Antibody substitutions against a RelE-like nuclease domain

An aspartate on one of the target's helices stands out at this site, as a meeting point for loops of both antibody chains. The target is the Phage-Barnase-EndoU-ColicinE5/D-RelE like nuclease 3 domain-containing protein from Bacteria candidate phyla, possibly just one domain of it, and the binder is an antibody Fv. Every structure and binding verdict here comes from computation, not experiment.

Target sequence: MVLTMDVQIDIKEVTIEFNEEKNLLLKETRKISFDEIIEAIDKNQILDDIEHRDKKRYLQQKILVVRVKNYVYAILYVRDKKRGVIFLKTIYPSRVLTKKYIK

Starting design: VH: QVQLVQSGAEVKKPGSSVKVSCKASGGNFSSLSISWVRQAPGQGLEYLGWINSYLDLAKYNEKFKGRVTITADKSTSTAYMELSSLRSEDTAVYYCARLVNTKPGTSEVDFYWGQGTMVTVSS VL: DVVMTQSPLSLPVTLGQPASISCRSSQSLQRFVGNTELYWFQQRPGQSPRRLIYKASNRFSGVPDRFSGSGSGTDFTLKISRVEAEDVGVYYCMQTLHHPWTFGQGTKLEIK

Computed backbone of the complex, before any changes:
């Protein structure tokens, strides 16, 4: 397996926050948690960081593309500049992104 | 490979400001992340704050938030720390530092220190 | 703020003998298994700090294997298996899990 090497996304030191109730819901309904995403980020498994295509509905929201094991997830997040943190809003498993980044 | 090169020593009067630069080389600088730490003579290390140029975020030690401003210039791969309203107890060596990931699929990191910038505050 | 407490603050050691430095944090430094945000640095006289140990137990590249780190939660130890003359200096622990990042007071290692 070959990871993309042209961009090193350096958010290691950034405080990451999330809603714990949402985290439990994601674990139950999508079999993935923010904790697993944070662990993958710690292991340098961020594959991309992209803008949300519907900026009108999702103003200032961005998407981290993260690999967890053999699957790729899209993590919707926002920046909180006043507190110097990023806030993870939700996780989407992505068949399209998995096919794009994992062979 | 990664090197952090800081601006030269400064002598300042009380009440003035100082701005220390930290230029990073040997890596991808669209995602520059730099921390600032100081060390008064004969004392330990004290964290001032941090900037991440990729996320356009900065965060400060509350002890210094009113007097410390940390910025970055992505085009020159340079971070800056400015300390205002200087007093004699601000006499210290000021360091920049950078924590980076090194290997995909591992938790391996590297940590680089700048050479330090002596700031002396005296009348 | 997380308080980092080192012990001892002064450590005279006979050349070739082992040395052990303790660091205790006022809060856990573990976010999840395998992520303990505790670092060790060495500062030789007149120099910038230099890296030794990351994430409690991992040596940075180029650090001699006589240096080892251990511990979890709130209790951490740096060990030097056989002290050499070049090991003289001050050793600091640092945590990065909780903002602001904080350092121990330092442990000054000297040859007897």
């Amino acid at each position: 397996m070959v990871l993309t090497m042209d961009v090193q996304i350096d958010i290691k030191e950034v405080t990451i926050e999330f809603n714990e109730e949402k985290n439990l819901l994601l674990k139950e309904t999508r079999k993935i948690s923010f904790d697993e995403i944070i662990e993958a980020i710690d292991k340098n498994q961020i594959l991309d960081d992209i803008e949300h295509r519907d900026k009108k509905r999702y103003l200032q929201q961005k998407i981290l593309v993260v690999r967890v094991k053999n699957y790729v997830y899209a993590i919707l997040y926002v920046r909180d500049k006043k507190r110097g943190v990023i806030f993870l809003k939700t996780i989407y498993p992505s068949r399209v992104l998995t096919k794009k980044y994992i062979k | 490979q990664v090197q952090l090169v800081q601006s030269g020593a400064e002598v300042k009067k009380p009440g003035s400001s100082v701005k220390v630069s930290c230029k990073a080389s040997g890596g991808n600088f669209s995602s520059l992340s730099i921390s600032w730490v100081r060390q008064a003579p004969g004392q330990g290390l004290e964290y001032l704050g941090w900037i991440n140029s990729y996320l356009d975020l900065a965060k400060y030690n509350e002890k210094f938030k009113g007097r410390v401003t940390i910025t970055a210039d992505k085009s020159t791969s340079t971070a800056y720390m400015e300390l205002s309203s200087l007093r004699s107890e601000d006499t210290a060596v000021y360091y920049c530092a950078r924590l980076v990931n090194t290997k995909p699929g591992t938790s391996e990191v590297d940590f680089y220190w700048g050479q330090g910038t002596m700031v002396t505050v005296s009348s | 703020d997380v308080v980092m407490t080192q012990s001892p603050l002064s450590l005279p050691v006979t050349l070739g003998q082992p040395a052990s430095i303790s660091c205790r944090s006022s809060q856990s430094l573990q976010r999840f298994v395998g992520n303990t945000e505790l670092y060790w640095f060495q500062q030789r006289p007149g120099q910038s700090p230099r890296r030794l140990i990351y994430k409690a137990s991992n040596r940075f590249s180029g650090v001699p294997d006589r240096f080892s780190g251990s511990g979890s939660g709130t209790d951490f130890t740096l060990k030097i298996s056989r002290v050499e003359a070049e090991d003289v200096g001050v050793y600091y622990c640092m945590q990065t899990l909780h903002h602001p990042w904080t350092f121990g007071q330092g442990t000054k290692l000297e040859i007897k």

H: and L: mark the binder's heavy and light chains, and residues without a prefix, such as that aspartate, D42, are the target's. Numbering is sequential along each chain.

What happens with H:N52L, when the asparagine hydrogen bonds to the backbone of D10 and rests against V14? Predicted affinity decreases, so the starting design stays. The variant cannot be placed reliably on the target, but a leucine side chain cannot form that hydrogen bond, which may be the cost.

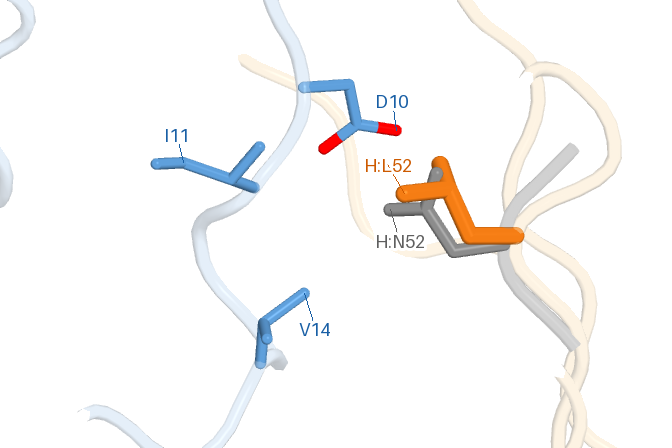
H:N52L is overlaid on the earlier pose near D10, I11 and V14, with the old side chain gray, the new one orange and target residues blue. The close-ups each come from a single predicted structure, whose polar contacts are dashed; the description keeps to bonds found in a majority of the models.

What about H:N28T, H:Y54F and H:L55F together? H:N28 grazes D6, V7 and Q8, while H:Y54 lies against I9 and D49 and hydrogen bonds to the latter. H:L55 touches I11, V14 and R79. The variant scores above the start, and all three substitutions carry forward.

H:T28 has no lasting contact, and H:F54 keeps its packing without the hydrogen bond. H:F55 retains a backbone bond to R79 and now sits among I9, I11, V14, L64, Y77 and I86. Better filling of this hydrophobic pocket is a plausible reason, though no substitution is tested alone.

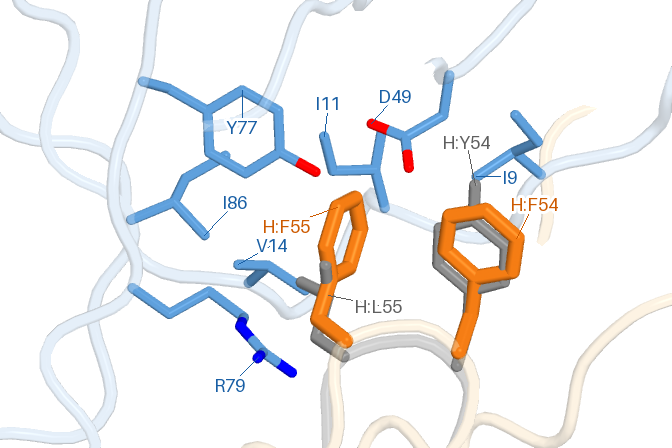
H:L55F and H:Y54F are shown with I9, I11, V14, D49, Y77, R79 and I86.

How do H:L57M, H:R98Y and L:W101F fare? H:L57 rests on K81, G84 and V85, H:R98 forms a salt bridge with D10, and L:W101 touches E13. Predicted affinity is lower than for the best design so far, and the set is dropped. The methionine also reaches V14, R79 and I86, and L:F101 still meets E13, but H:Y98 only brushes D10. Losing the salt bridge may outweigh the added packing.

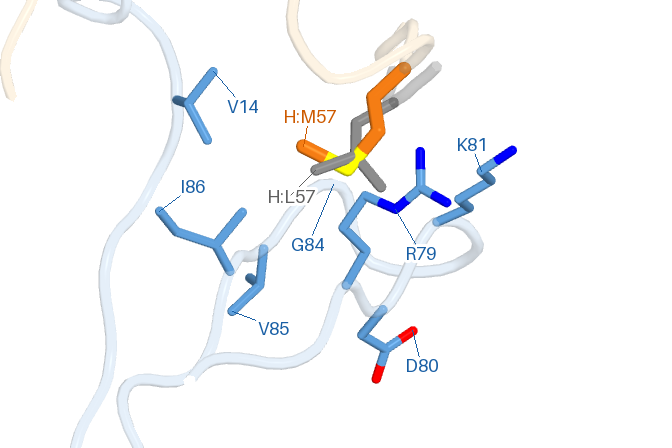
H:L57M is shown with V14, R79, K81, G84, V85 and I86.

What does H:G105A do, where the glycine makes a backbone-to-backbone hydrogen bond with K43? The predicted effect is negative, so glycine stays. The bond survives, and contacts elsewhere are both gained and lost, leaving no clear explanation. The loop may prefer glycine's backbone freedom.

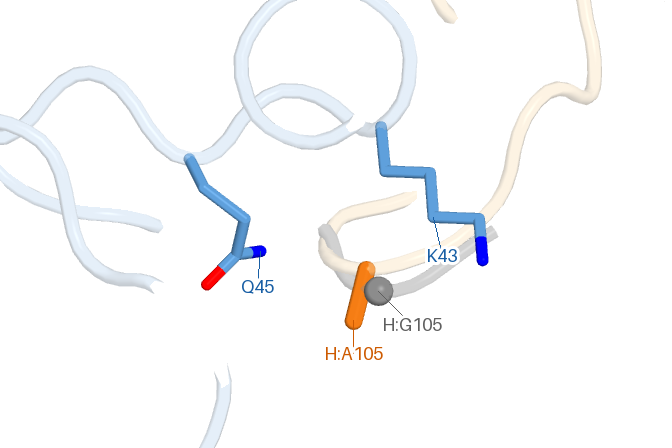
H:G105A appears beside K43 and Q45.

What follows from H:S31H, H:W50N and H:F55Y? H:S31 skims Q8 and D10, H:W50 covers E13 and V14 and bonds to the E13 backbone, and H:F55 occupies the hydrophobic pocket. The variant is expected to be a much weaker binder and is set aside. Its placement is uncertain. Removing the broad tryptophan ring or burying a hydroxyl among nonpolar side chains could each be costly.

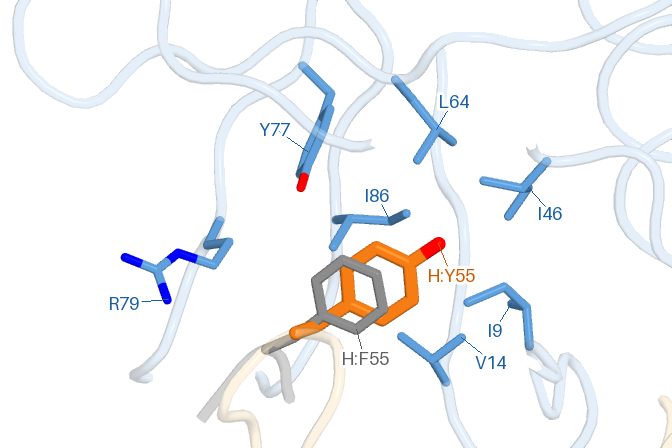
H:F55Y is shown with I9, V14, I46, L64, Y77, R79 and I86.

How does the design respond to H:S35Y, at a serine that only just reaches E13? Predicted affinity decreases sharply, and the serine is kept. No dependable model of the complex emerges, so it is only a guess that the large ring crowds the base of the binding loops.

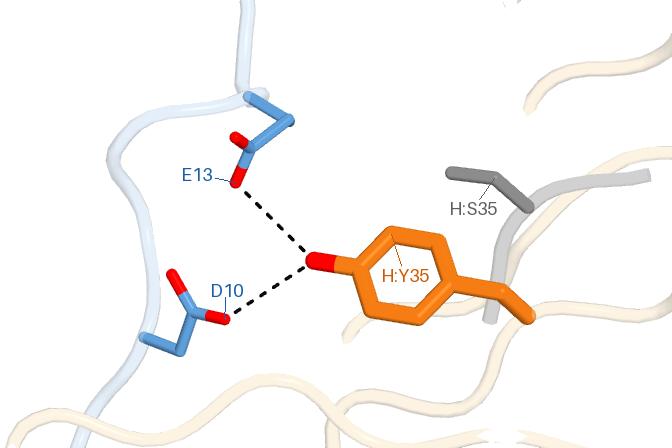
H:S35Y is drawn with D10 and E13.

What comes of H:V100L, which lengthens a side chain lying against D10? Predicted affinity is about the same, and valine stays. The leucine makes only glancing contact with D10 and K12, suggesting that close packing here contributes little.

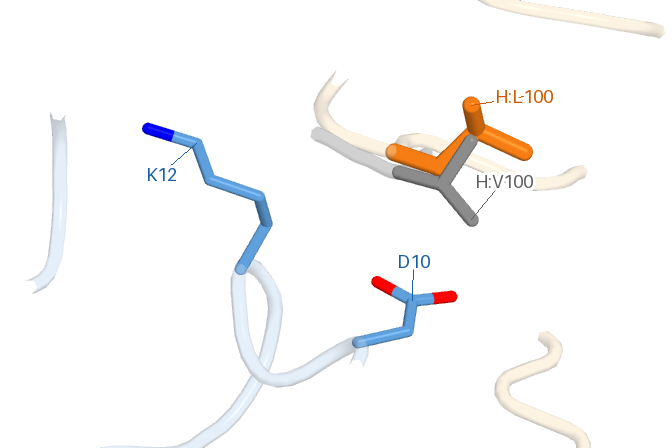
H:V100L appears with D10 and K12.

What if H:F55Y comes with H:V109I and L:F32L? Besides the pocket phenylalanine, this step replaces a valine that grazes K12 and a ring resting on E39 and D42. It scores far below the best design so far and is discarded, with no trustworthy pose to inspect. Both steps containing H:F55Y fare badly, which casts suspicion on the hydroxyl without isolating it.

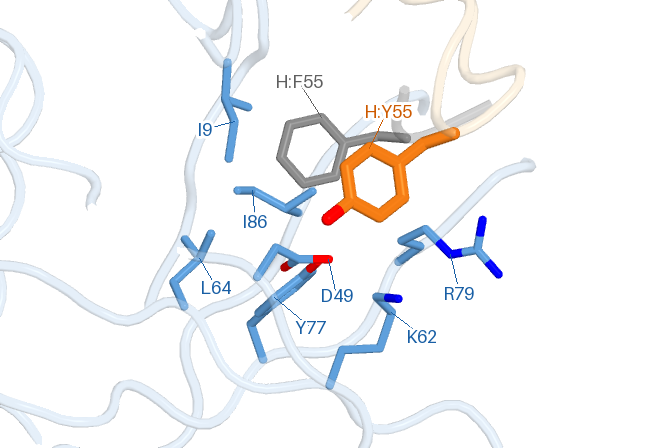
H:F55Y is overlaid on the earlier pose among I9, D49, K62, L64, Y77, R79 and I86.

What is the effect of H:A58E with L:F32R? The alanine lightly touches K81 and G84, and the phenylalanine lies on E39 and D42. Predicted affinity increases, and both substitutions are kept.

L:R32 forms salt bridges with E20 and D35, and the neighboring L:V33 now meets D35, while H:E58 merely brushes G84. A positive side chain probably suits this acidic patch better than a nonpolar ring, although the two substitutions cannot be separated.

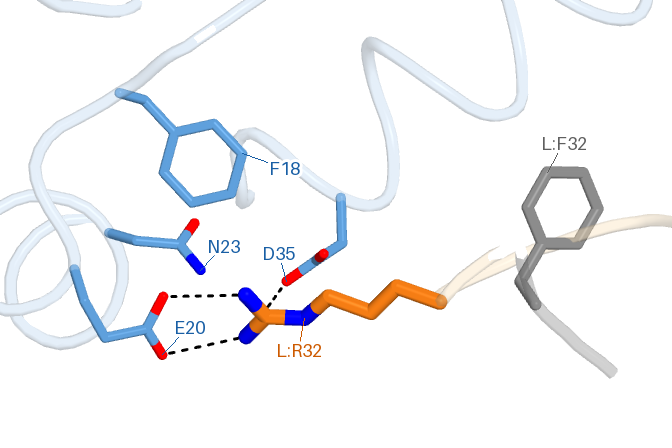
L:F32R is shown with F18, E20, N23 and D35, with the old binder laid onto the new pose.

What about L:G34R, at a glycine with no lasting target contact? Predicted affinity is higher, and the arginine joins the best design so far. It forms a salt bridge with D42, hydrogen bonds to the backbones of I11 and V14, and lies along I16 and I38.

Arginine seems well matched here, since its long stem can cover nonpolar side chains while its charged tip serves both a carboxylate and backbone carbonyls. H:S107 loses its bond to D42, but the like-charge approaches of L:E37 to D42 and L:K55 to K12 also disappear, which may help.

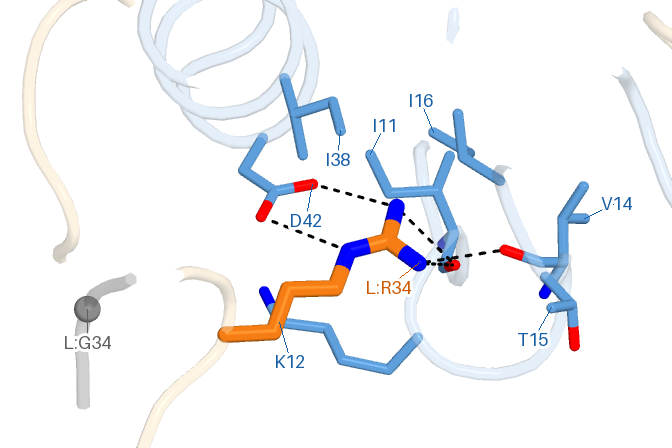
L:G34R is shown with I11, V14, I16, I38 and D42, with the old binder laid onto the new pose.

How does L:V33Y fare, replacing a valine that sits against D35 and I38? The predicted effect is strongly negative, so valine remains. The tyrosine keeps I38 but loses D35, and farther away H:F54 parts from I46 and H:D56 loses a salt bridge to R79. The bulky ring may shift the whole binder on the target.

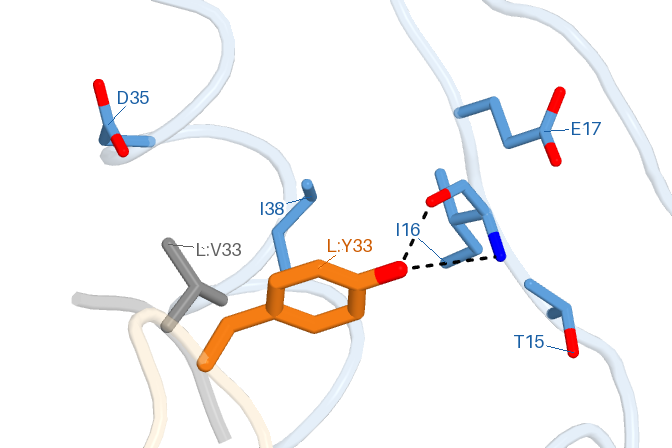
L:V33Y is drawn with T15, I16, E17, D35 and I38.

What do H:S30K and H:I34N do, when the serine skims M5 and the isoleucine has no steady partner on the target? Predicted affinity is essentially unchanged, and neither is adopted. H:K30 lies against V7 and I9 and makes a backbone bond with Q8, while H:N34 grazes E13. These added contacts bring no net gain, for reasons the structure does not reveal.

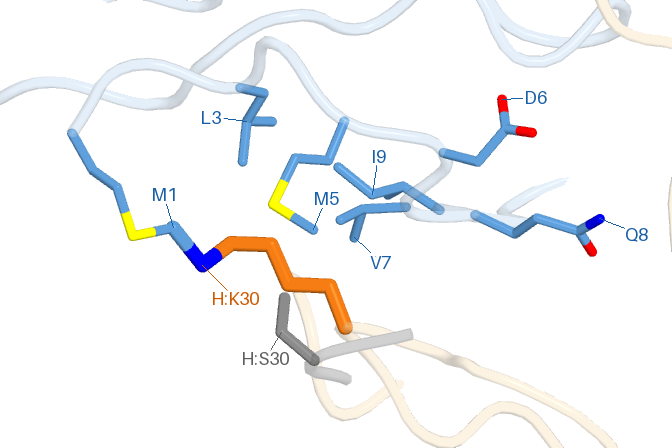
H:S30K appears with M5, D6, V7, Q8 and I9.

What results from H:D56Y with H:L57V? The aspartate forms salt bridges with R79 and K81, and the leucine covers K81, G84 and V85. Predicted affinity is far lower, and both are rejected. H:Y56 hardly reaches R79 and K81, and H:V57 retains only G84. Lost charge pairing and reduced packing could both contribute.

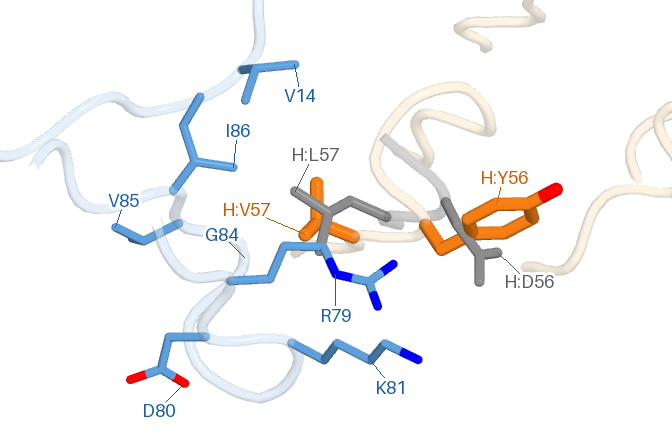
H:L57V and H:D56Y are shown with V14, R79, K81, G84 and V85.

How about H:S31T and H:R98S, at residues that now only brush Q8 and D10, respectively? The variant is expected to be a weaker binder and is not kept. H:T31 has no stable contact, H:S98 skims E13, and H:F29 and H:K59 lose their contacts with Q8 and R83. Both steps replacing H:R98 lose ground, so it may support the loop or complement nearby acidic residues, but neither tests it alone.

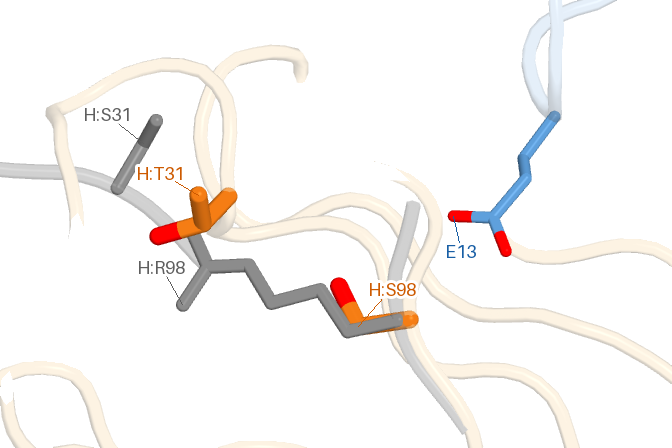
H:S31T and H:R98S are shown with E13, with the old binder laid onto the new pose.

What happens when H:F54K, H:F55L and L:R32F are combined? H:F54 rests on I46, D49 and L64, H:F55 fills its pocket, and L:R32 pairs with E20 and D35. The variant scores far below the best design so far and is dropped. It has no reliable pose. Two substitutions restore starting residues, presumably giving up pocket filling and salt bridges, while the lysine brings charge to a partly hydrophobic surface. Any of these could matter.

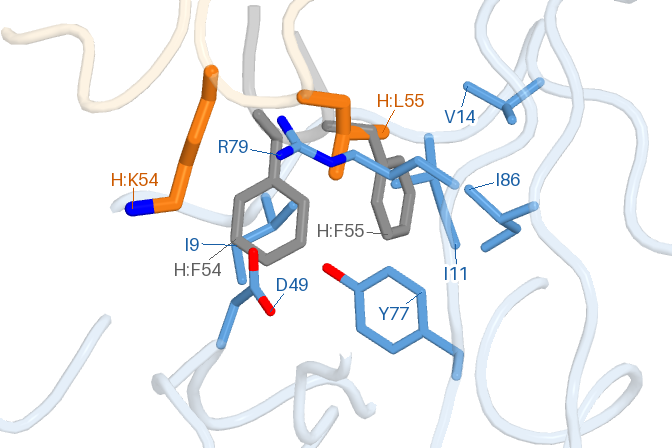
H:F55L and H:F54K are drawn with I9, I11, V14, D49, Y77, R79 and I86.

Which design is best overall? It carries H:N28T, H:Y54F, H:L55F, H:A58E, L:F32R and L:G34R. Its predicted affinity is far higher than that of the start, and its interface is modelled with confidence.

Final design: VH: QVQLVQSGAEVKKPGSSVKVSCKASGGTFSSLSISWVRQAPGQGLEYLGWINSFFDLEKYNEKFKGRVTITADKSTSTAYMELSSLRSEDTAVYYCARLVNTKPGTSEVDFYWGQGTMVTVSS VL: DVVMTQSPLSLPVTLGQPASISCRSSQSLQRRVRNTELYWFQQRPGQSPRRLIYKASNRFSGVPDRFSGSGSGTDFTLKISRVEAEDVGVYYCMQTLHHPWTFGQGTKLEIK

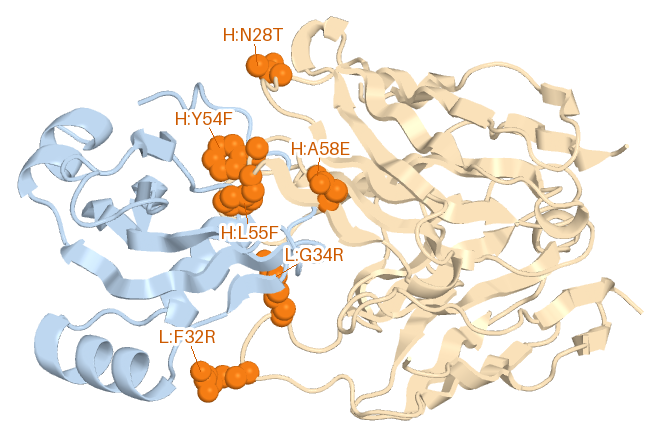
The final complex shows the target in pale blue, the binder in pale orange and the side chains that differ from the start as orange spheres.

So what does this target want from a binder? On the heavy chain, the predictions favor nonpolar rings, with H:F54 against I46 and L64 and H:F55 in the pocket of I11, V14, L64, Y77 and I86. Around them, H:W50 covers E13 and V14, and H:L57 spans K81, G84 and V85. Acidic side chains suit the basic patch, where H:D56 pairs with R79 and K81 and, in the final model, H:E58 also pairs with K81.

On the light chain, they favor two arginines flanking a compact hydrophobic residue: L:R32 for E20 and D35, L:V33 against D35 and I38, and L:R34 for D42 and the nearby backbone. Only L:G34R shows its predicted benefit in isolation.

The predictions also favor keeping H:N52 and H:G105 and avoiding a bulky tyrosine in place of H:S35 or L:V33. Less certainly, because the evidence comes from combined substitutions, they disfavor adding a hydroxyl to H:F55, shrinking H:W50, and removing the charge of H:D56 or H:R98.